Interviewer: The target is Immunity protein 35 domain-containing protein, from Amycolatopsis sp. CA-230715.

Target sequence: MLIEKCSRYYRDTLTDFTEGTRMTTEELDDLARAAVDNKPRMFSIYGTLRRYPEEPVIGWGMEFPDGDGTIFRFLGSSGIHTSESPERVFKLQQVIADVDFTWL

Starting binder: EKELDIEDIEKIIDEALEQTDTDDKLIYAVAAVAEIIEEYIDKLSTDELKRFFKVIYDKLISLARNYNASKQTISDAAFLYSRLVERIFRRKAQ

A model of the two together, with the target as the first chain:
């Protein structure tokens, strides 16, 4: 309900059709609780390249709840990867590296 | 003399494609090409590396179209490619 209301808020604001659009104090309190309850879960993938076993590989990501996706970034990298799941990110890294996975 | 040219790169891509029938062909092609470039990194100039990566990029785009690869597979391949390119140039600069 709160996530649906948040999505509706963005749609209605763009169309400028919402009457009484200011959220009440109670609605803002509910949104704050939803932000806590729906926070993403962090993880790390770390290990070594198979080609160069002396080189460390490490990165961090977040899994968003309810299948809303995953992001991941290597230490020092300029790029952020988006994926369907942490498992898919982990399998991708296993193509070139010997890595472990841990939830934080 | 151990020279690596564009024809060698294309052959490696084609060989990687033969190893799998899945939508992951792009990912394995990226990995295979990176492996051979790493093997020759000390014998390649920065300009040669740029040319090879240009050819690789163009080939991978063509393959993605020909195999109608999924958006997630293209994203995965692009991420892996960018990571490997960044690492190779970092090592070359040392």
């Amino acid at each position: 309900m709160l996530i649906e209301k948040c999505s509706r808020y963005y749609r209605d604001t763009l169309t400028d059709f919402t009457e009484g659009t200011r959220m009440t104090t109670e609605e803002l309190d509910d949104l704050a609780r939803a932000a806590v309850d729906n926070k993403p879960r962090m993880f790390s993938i770390y290990g070594t390249l198979r080609r160069y076993p002396e080189e460390p590989v490490i990165g961090w990501g977040m899994e968003f709840p309810d299948g809303d996706g995953t992001i991941f970034r290597f230490l020092g990298s300029s790029g952020i990867h988006t994926s369907e799941s942490p498992e898919r990110v982990f399998k991708l890294q296993q193509v070139i590296a010997d890595v472990d996975f841990t939830w934080l | 003399e151990k020279e690596l040219d564009i024809e060698d790169i294309e052959k490696i891509i084609d060989e990687a494609l033969e190893q799998t029938d899945t939508d992951d062909k792009l990912i394995y092609a990226v990995a295979a090409v990176a492996e051979i470039i790493e093997e020759y990194i000390d014998k390649l100039s920065t300009d040669e590396l740029k040319r090879f990566f240009k050819v690789i990029y163009d080939k991978l785009i063509s393959l993605a179209r020909n195999y109608n690869a999924s958006k997630q597979t293209i994203s995965d391949a692009a991420f892996l490619y960018s990571r490997l390119v960044e690492r190779i140039f970092r090592r070359k600069a040392q």

The structures and binding effects discussed here may be plausible, but all are computed rather than measured.

The first round is E38→A + L80→I + R91→K. Binder E38 hydrogen-bonds to target Y52, L80 rests against the target's L92 and I96, and R91 meets its Y52 and E55. Is this predicted to be worth keeping?

Designer: No, predicted binding declines sharply, and no reliable bound arrangement emerges. With three contacts altered together, none can be singled out. The starting design stays.

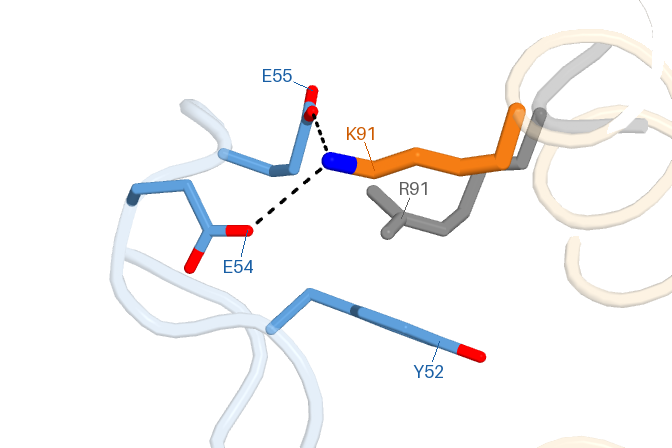
R91→K near target Y52, E54 and E55, with the old side chain gray, the new one orange and target residues blue. Here and below, any dashes link polar atoms that lie close in one sampled model; a bond that most other predictions lack is treated as absent in the text.

Interviewer: Binder E39, on helix 2, only grazes target R51. Is E39→A likely to hurt the interaction?

Designer: Yes, it likely does, so we drop it. Alanine still grazes R51, but binder L84 loses contact with target I96. Removing a negative charge near the arginine may matter, though the local contacts hardly explain the decline.

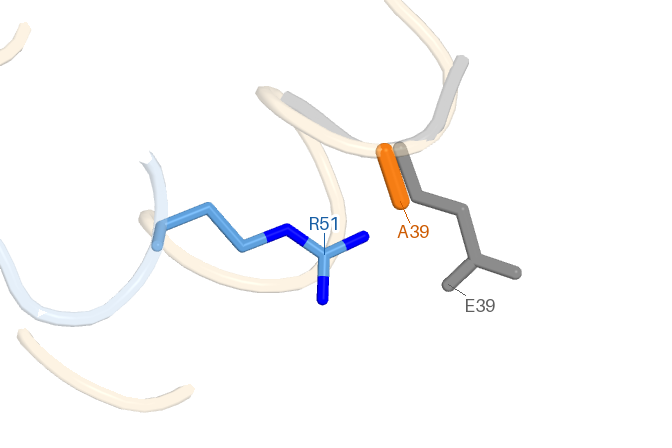
E39→A beside target R51.

Interviewer: Next is I61→P + R87→A + R91→K. Binder I61 has no lasting target contact, R87 lies against target L49, and R91 pairs with target E55. Is this a better binder than the running best?

Designer: Yes, it is predicted to be better, and becomes the running best. P61 stays off the interface, A87 sits against target Y52 and E55, and K91 pairs with target E54. Binder E39 and R83 gain salt bridges to target R51 and E55, while E35 loses its bridge to R51. A smaller residue at 87 may let the neighbors settle, but the credit is shared.

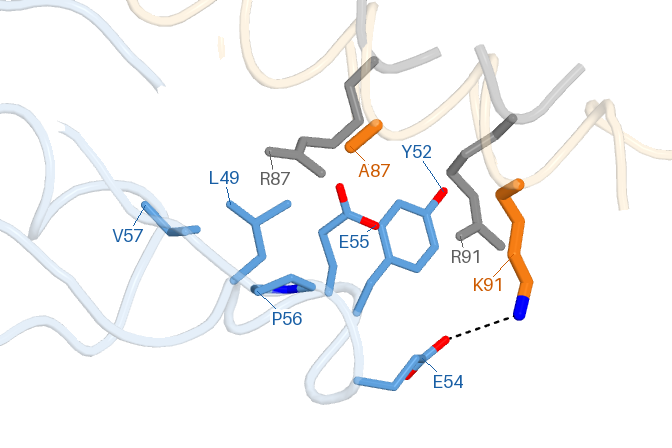
R87→A + R91→K among target L49, Y52, E54 and E55.

Interviewer: Binder E38 now forms a salt bridge with target R51 and a hydrogen bond with Y52. Might E38→A be expected to bind more poorly?

Designer: No, it should bind better, and we carry it forward. Alanine only brushes those residues, so the contacts don't explain the gain. Its strong helix preference, or less crowding of negative charges on helix 2, could contribute.

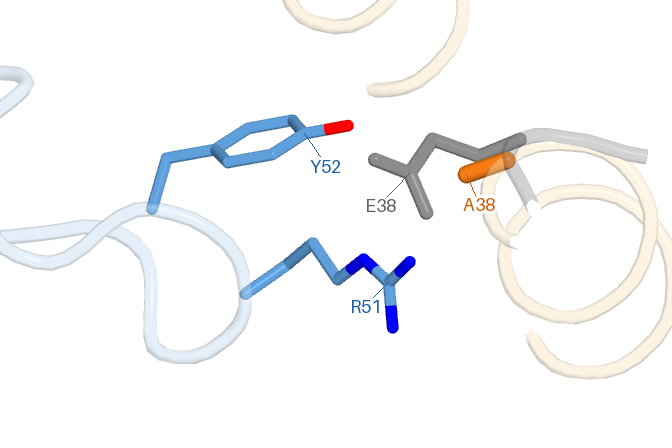
E38→A beside target R51 and Y52.

Interviewer: Consider Q72→N + L80→W + I88→M, all on helix 4. Q72 hydrogen-bonds to the target's T82 backbone, L80 touches its L92, V95 and I96, and I88 its Y52. Does predicted affinity improve?

Designer: No, it is far poorer, with no dependable pose, so the set is discarded. Tryptophan may be too bulky against the target helix, and asparagine may fall short of T82, but neither is tested alone.

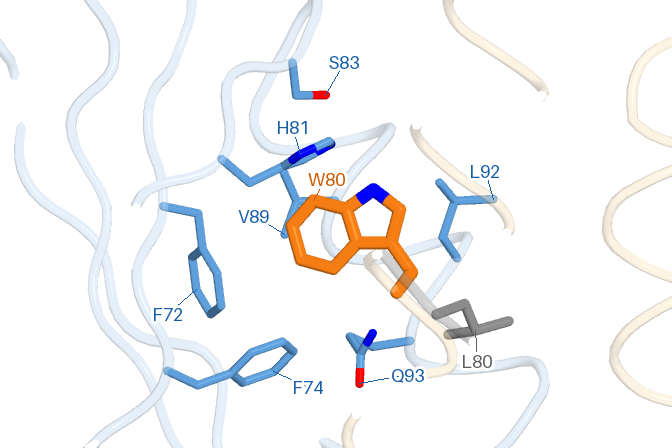
L80→W with target F72, F74, H81, L92 and Q93.

Interviewer: Binder I88 leans on target Y52. Would I88→V be worth adopting?

Designer: Not especially; predicted binding barely changes, and isoleucine stays. The shorter valine scarcely reaches Y52, suggesting this contact contributes little.

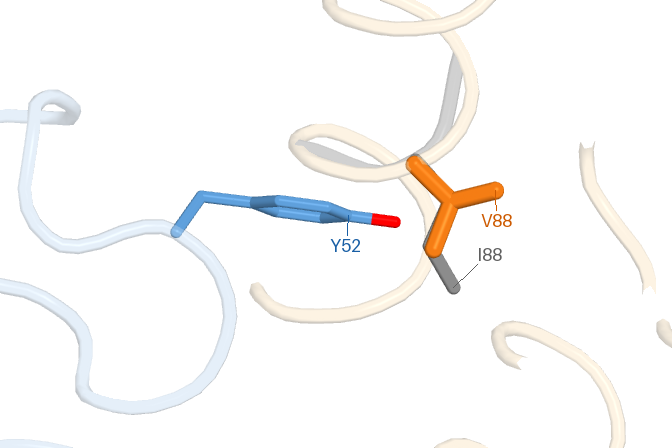
I88→V beside target Y52.

Interviewer: Binder E35 now makes only glancing contact with target R51. Is E35→D likely to hurt?

Designer: No, the interaction probably stays the same, and we retain glutamate. Aspartate keeps the charge and the same marginal contact.

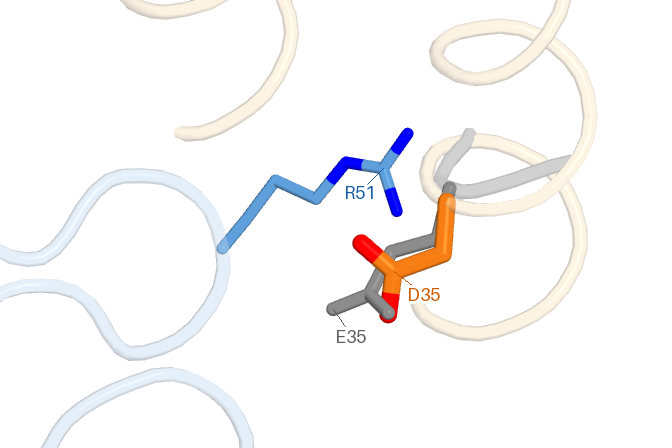
E35→D beside target R51.

Interviewer: Now A31→F + D76→H + L80→A. Binder A31 skims target V95 and I96, which L80 touches along with L92. D76 hydrogen-bonds to target H81 and forms a salt bridge with R88. How does this compare with the running best?

Designer: It is predicted to be a much poorer binder, with no convincing pose, and is dropped. Losing the acid, shrinking the leucine or crowding the interface with phenylalanine could each be responsible.

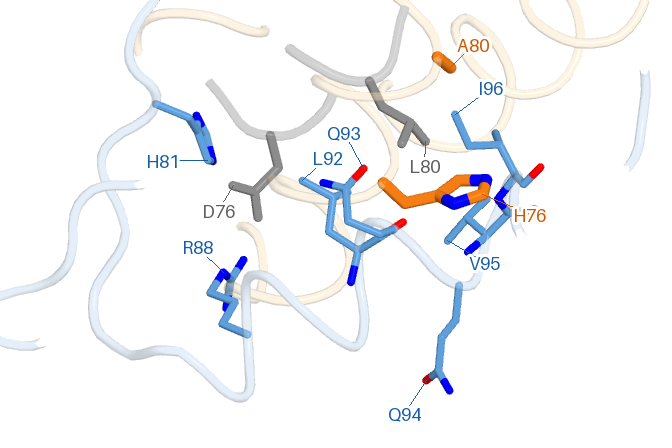
D76→H + L80→A, laid onto the earlier design's pose, near target H81, R88, L92, V95 and I96.

Interviewer: Take E35→D + R83→Q + L84→M. Binder E35 grazes target R51. R83 bonds to the target's E55 and P56 backbone and lies against its F74 and I96, while L84 also touches I96. Should we expect poorer binding?

Designer: No, it should bind better, and it becomes the running best. D35 now makes a salt bridge and a backbone hydrogen bond with target R51. Q83 keeps the F74 and I96 contacts and hydrogen-bonds to target Q93, while M84 stays on I96. Neutral glutamine may suit this partly nonpolar spot. Since E35→D alone made no difference, the gain seems to need at least one of the other mutations.

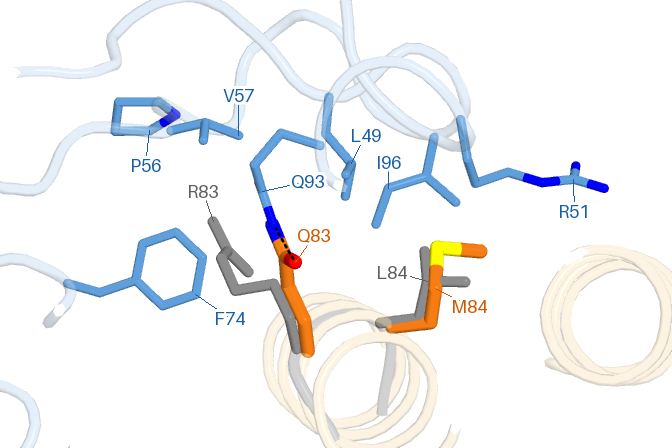
R83→Q + L84→M among target R51, P56, F74, Q93 and I96.

Interviewer: In T22→S + Y28→D + E39→A, binder T22 is a loop residue without steady target contact, Y28 touches target V95, and E39 pairs with target R51. Is predicted affinity higher?

Designer: No, about equal, so nothing is adopted. S22 remains unengaged, D28 and A39 hardly reach their partners, and binder I88 leaves target Y52. These contacts look dispensable here.

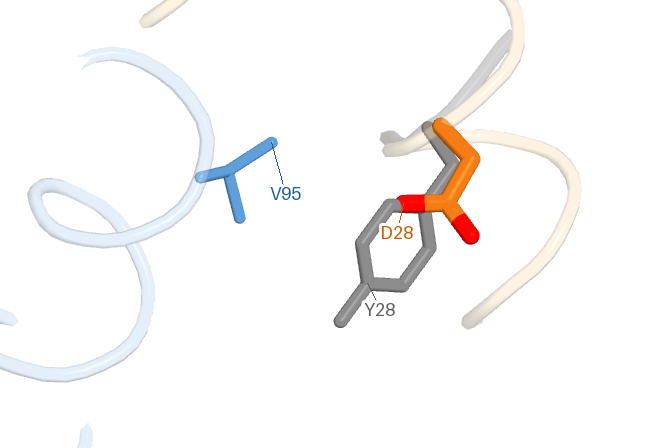
Y28→D beside target V95.

Interviewer: What about Y28→D + Y57→G + L80→I? Binder Y28 touches target V95, Y57 has no persistent target contact, and L80 covers target L92, V95 and I96. Is the set worth keeping?

Designer: Not especially; computed binding hardly moves, so we leave it. G57 makes no steady contact, and both D28 and I80 largely give up V95. Isoleucine holds L92 and I96, which may be the more important pair.

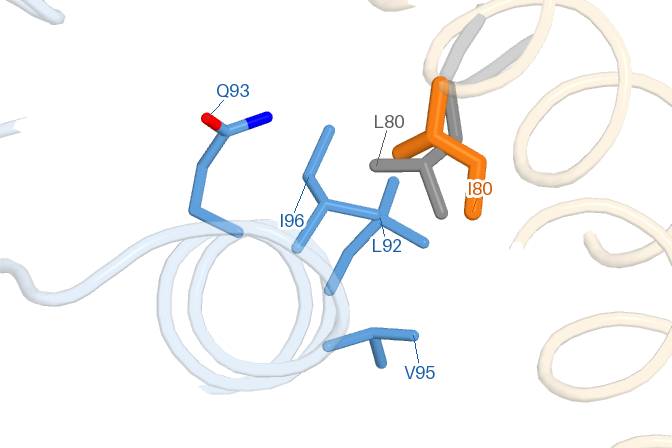
L80→I against target L92, V95 and I96.

Interviewer: E39→A returns by itself, now that binder E39 has a salt bridge to target R51. Is it likely to hurt?

Designer: No, the interaction probably stays the same, and E39 remains. The bridge disappears, but binder D35 also pairs with R51 and may suffice. The same mutation weakened the starting design's predicted binding, so context matters.

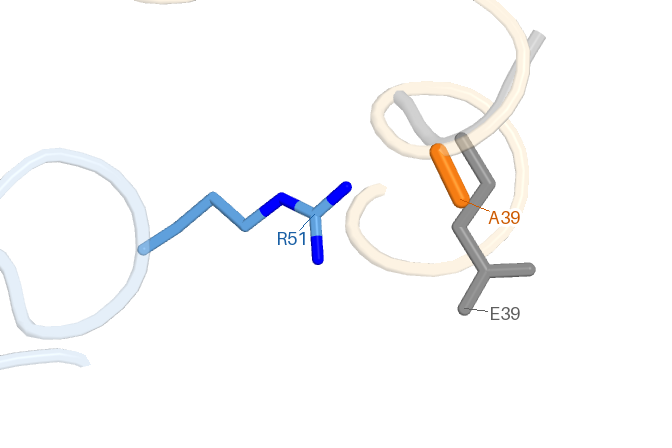
E39→A near target R51.

Interviewer: Next, D24→S + D76→E + A87→E. Binder D24, in a loop, has no steady partner. D76 engages target H81, R88 and L92, and A87 touches target Y52. Does this beat the running best?

Designer: No, it is predicted to bind more poorly and is set aside. E76 keeps the R88 bridge but loses the H81 hydrogen bond, and binder Q72 and T73 lose their hydrogen bonds to the target too. E87 puts a negative charge close to target E55. Either the longer acid at 76 or that repulsion could explain it.

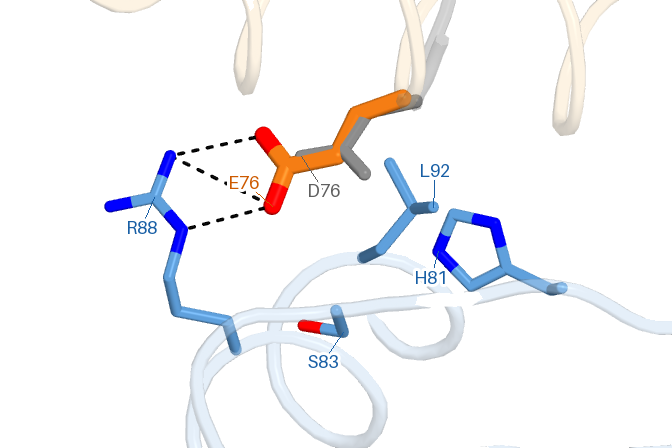
D76→E among target H81, S83, R88 and L92.

Interviewer: Binder I27 sits against target L92 and V95. Might I27→V bind more poorly?

Designer: No, binding should be similar, and isoleucine stays. Valine reaches both residues, so a slightly smaller branched side chain seems sufficient.

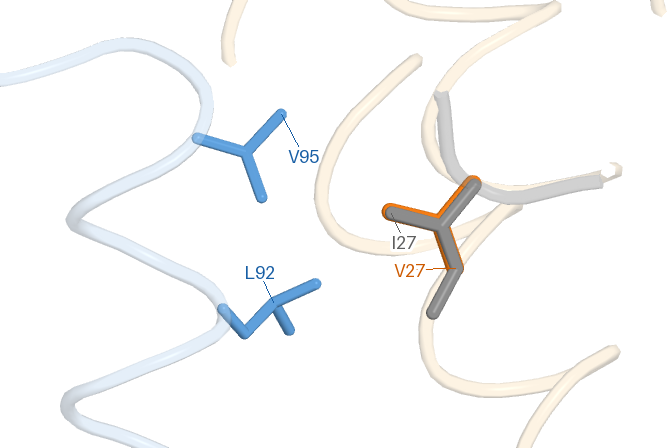
I27→V against target L92 and V95.

Interviewer: Then I27→L + D76→A + R90→M. Binder I27 contacts target L92 and V95, D76 bonds to target H81 and R88, and R90 pairs with target E55. Is predicted affinity better?

Designer: No, far poorer, and the binder finds no credible pose. We discard it. Two salt-bridging residues go at once, a plausible cause, though the leucine may contribute.

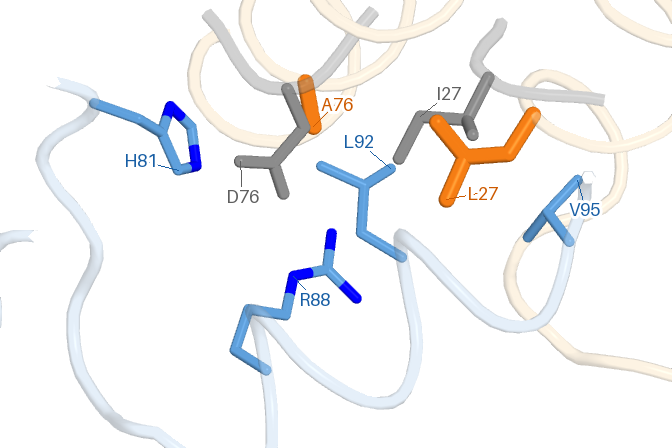
D76→A + I27→L near target H81, R88, L92 and V95.

Interviewer: Consider Y28→H + E39→Y + L80→F. Binder Y28 touches target V95, E39 pairs with target R51, and L80 meets target L92, V95 and I96. Would you keep this?

Designer: No, predicted binding falls steeply. H28 and F80 retain those contacts, but Y39 barely reaches R51, and binder A87 and I88 come away from target Y52. Other mutations at 28 and 39 were tolerated, so I suspect the bulky phenylalanine displaces helix 4, though that is not isolated.

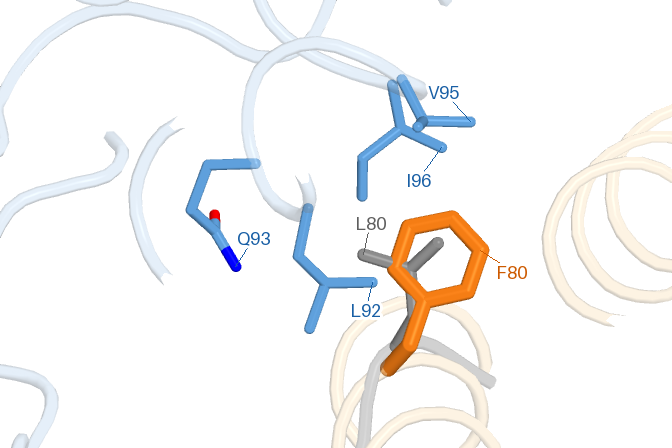
L80→F against target L92, V95 and I96.

Interviewer: Now L80→I alone, at that same patch of target L92, V95 and I96. Is it likely to hurt?

Designer: No, the predicted interaction is much the same, and leucine stays. Isoleucine keeps all three contacts, and binder M84 gains one with target R51. A similarly sized aliphatic residue apparently fits, so the first round's collapse probably depended on the combination or the earlier design.

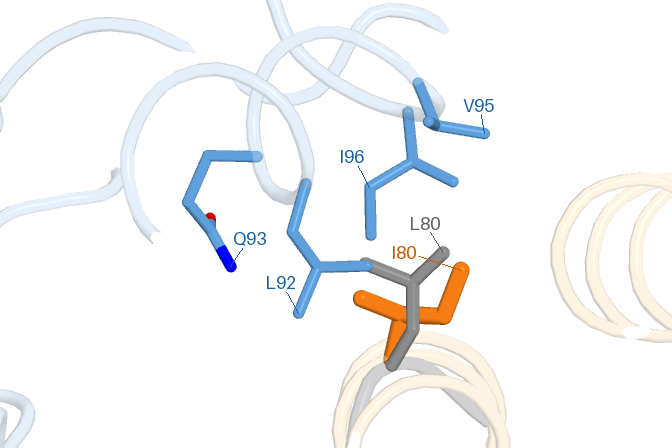
L80→I beside target L92, Q93, V95 and I96.

Interviewer: In D24→F + D76→A + R90→K, binder D24 has no lasting contact, D76 bonds to target H81 and R88, and R90 pairs with target E55. Is this the better binder?

Designer: No, it is predicted to be far poorer, without a trustworthy pose, and is dropped. Position 90 keeps its positive charge this time, which points toward losing D76, although the other mutations can't be excluded.

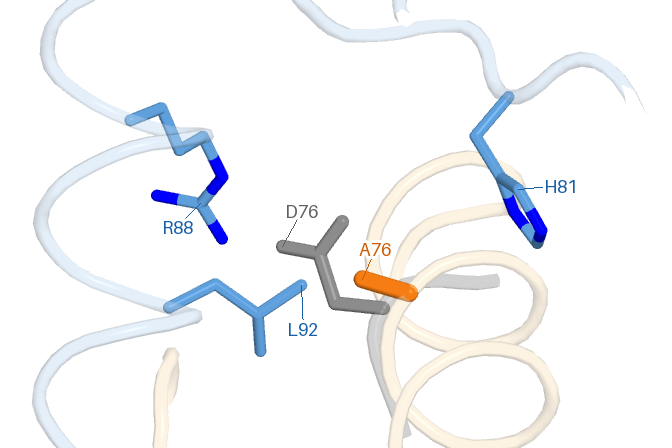
D76→A near target H81, R88 and L92.

Interviewer: Take S75→Y + A87→L + K91→E. Binder S75 skims target H81 and T82, A87 and K91 touch target Y52, and K91 pairs with target E54. Might this bind more poorly?

Designer: Yes, much poorer binding is expected, so it is not kept. Y75 hydrogen-bonds to the backbone of target I80 and T82, L87 adds target L49, and E91 hydrogen-bonds to Y52. But the E54 bridge goes, and binder Q72, F79 and I88 lose contacts with target S83, F72 and Y52, respectively. Charge reversal beside an acidic loop, or the added bulk, may outweigh the new bonds.

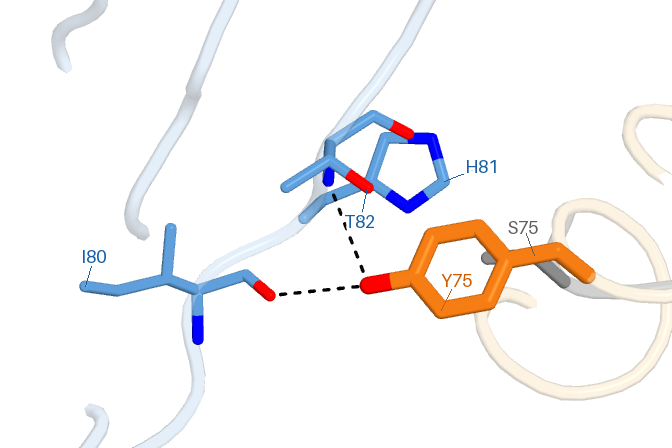
S75→Y beside target I80, H81 and T82.

Interviewer: Which design comes out best overall?

Designer: The one carrying E35→D + E38→A + I61→P + R83→Q + L84→M + R87→A + R91→K. It is predicted to bind far better than the start, with a confidently modelled interface.

Final binder: EKELDIEDIEKIIDEALEQTDTDDKLIYAVAAVADIIAEYIDKLSTDELKRFFKVIYDKLPSLARNYNASKQTISDAAFLYSQMVEAIFRKKAQ

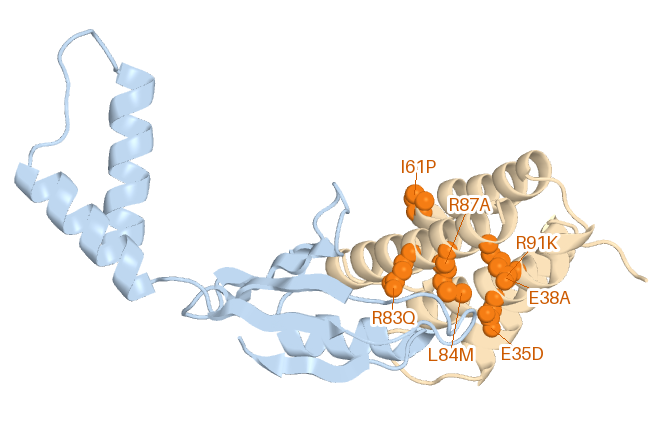
The final complex, with the target pale blue, the binder pale orange and side chains that differ from the start as orange spheres.

Interviewer: What does this target want from a binder?

Designer: The predictions favor an interface carried mainly by helix 4. Aspartate at binder position 76 links target H81 and R88, supported by Q72 and T73. Every set replacing it fared worse, though it was never changed alone. Binder F79 lies against target F72, F74 and H81, and no alternative was tried. The target's nonpolar L92, V95 and I96 suit medium aliphatic side chains: leucine or isoleucine at binder position 80, and isoleucine or valine at 27.

Farther along, the favored combination has binder Q83 and M84 by target I96, a small residue at 87 against target Y52, and positive charges at 90 and 91 facing target E55 and E54. On helix 2, the predictions favor alanine at 38 and an acid near target R51, with D35 apparently enough.

Judging from combined mutations, they disfavor aromatics or alanine at 80, acids at 87 or 91, and added bulk that gains contacts while disturbing existing ones.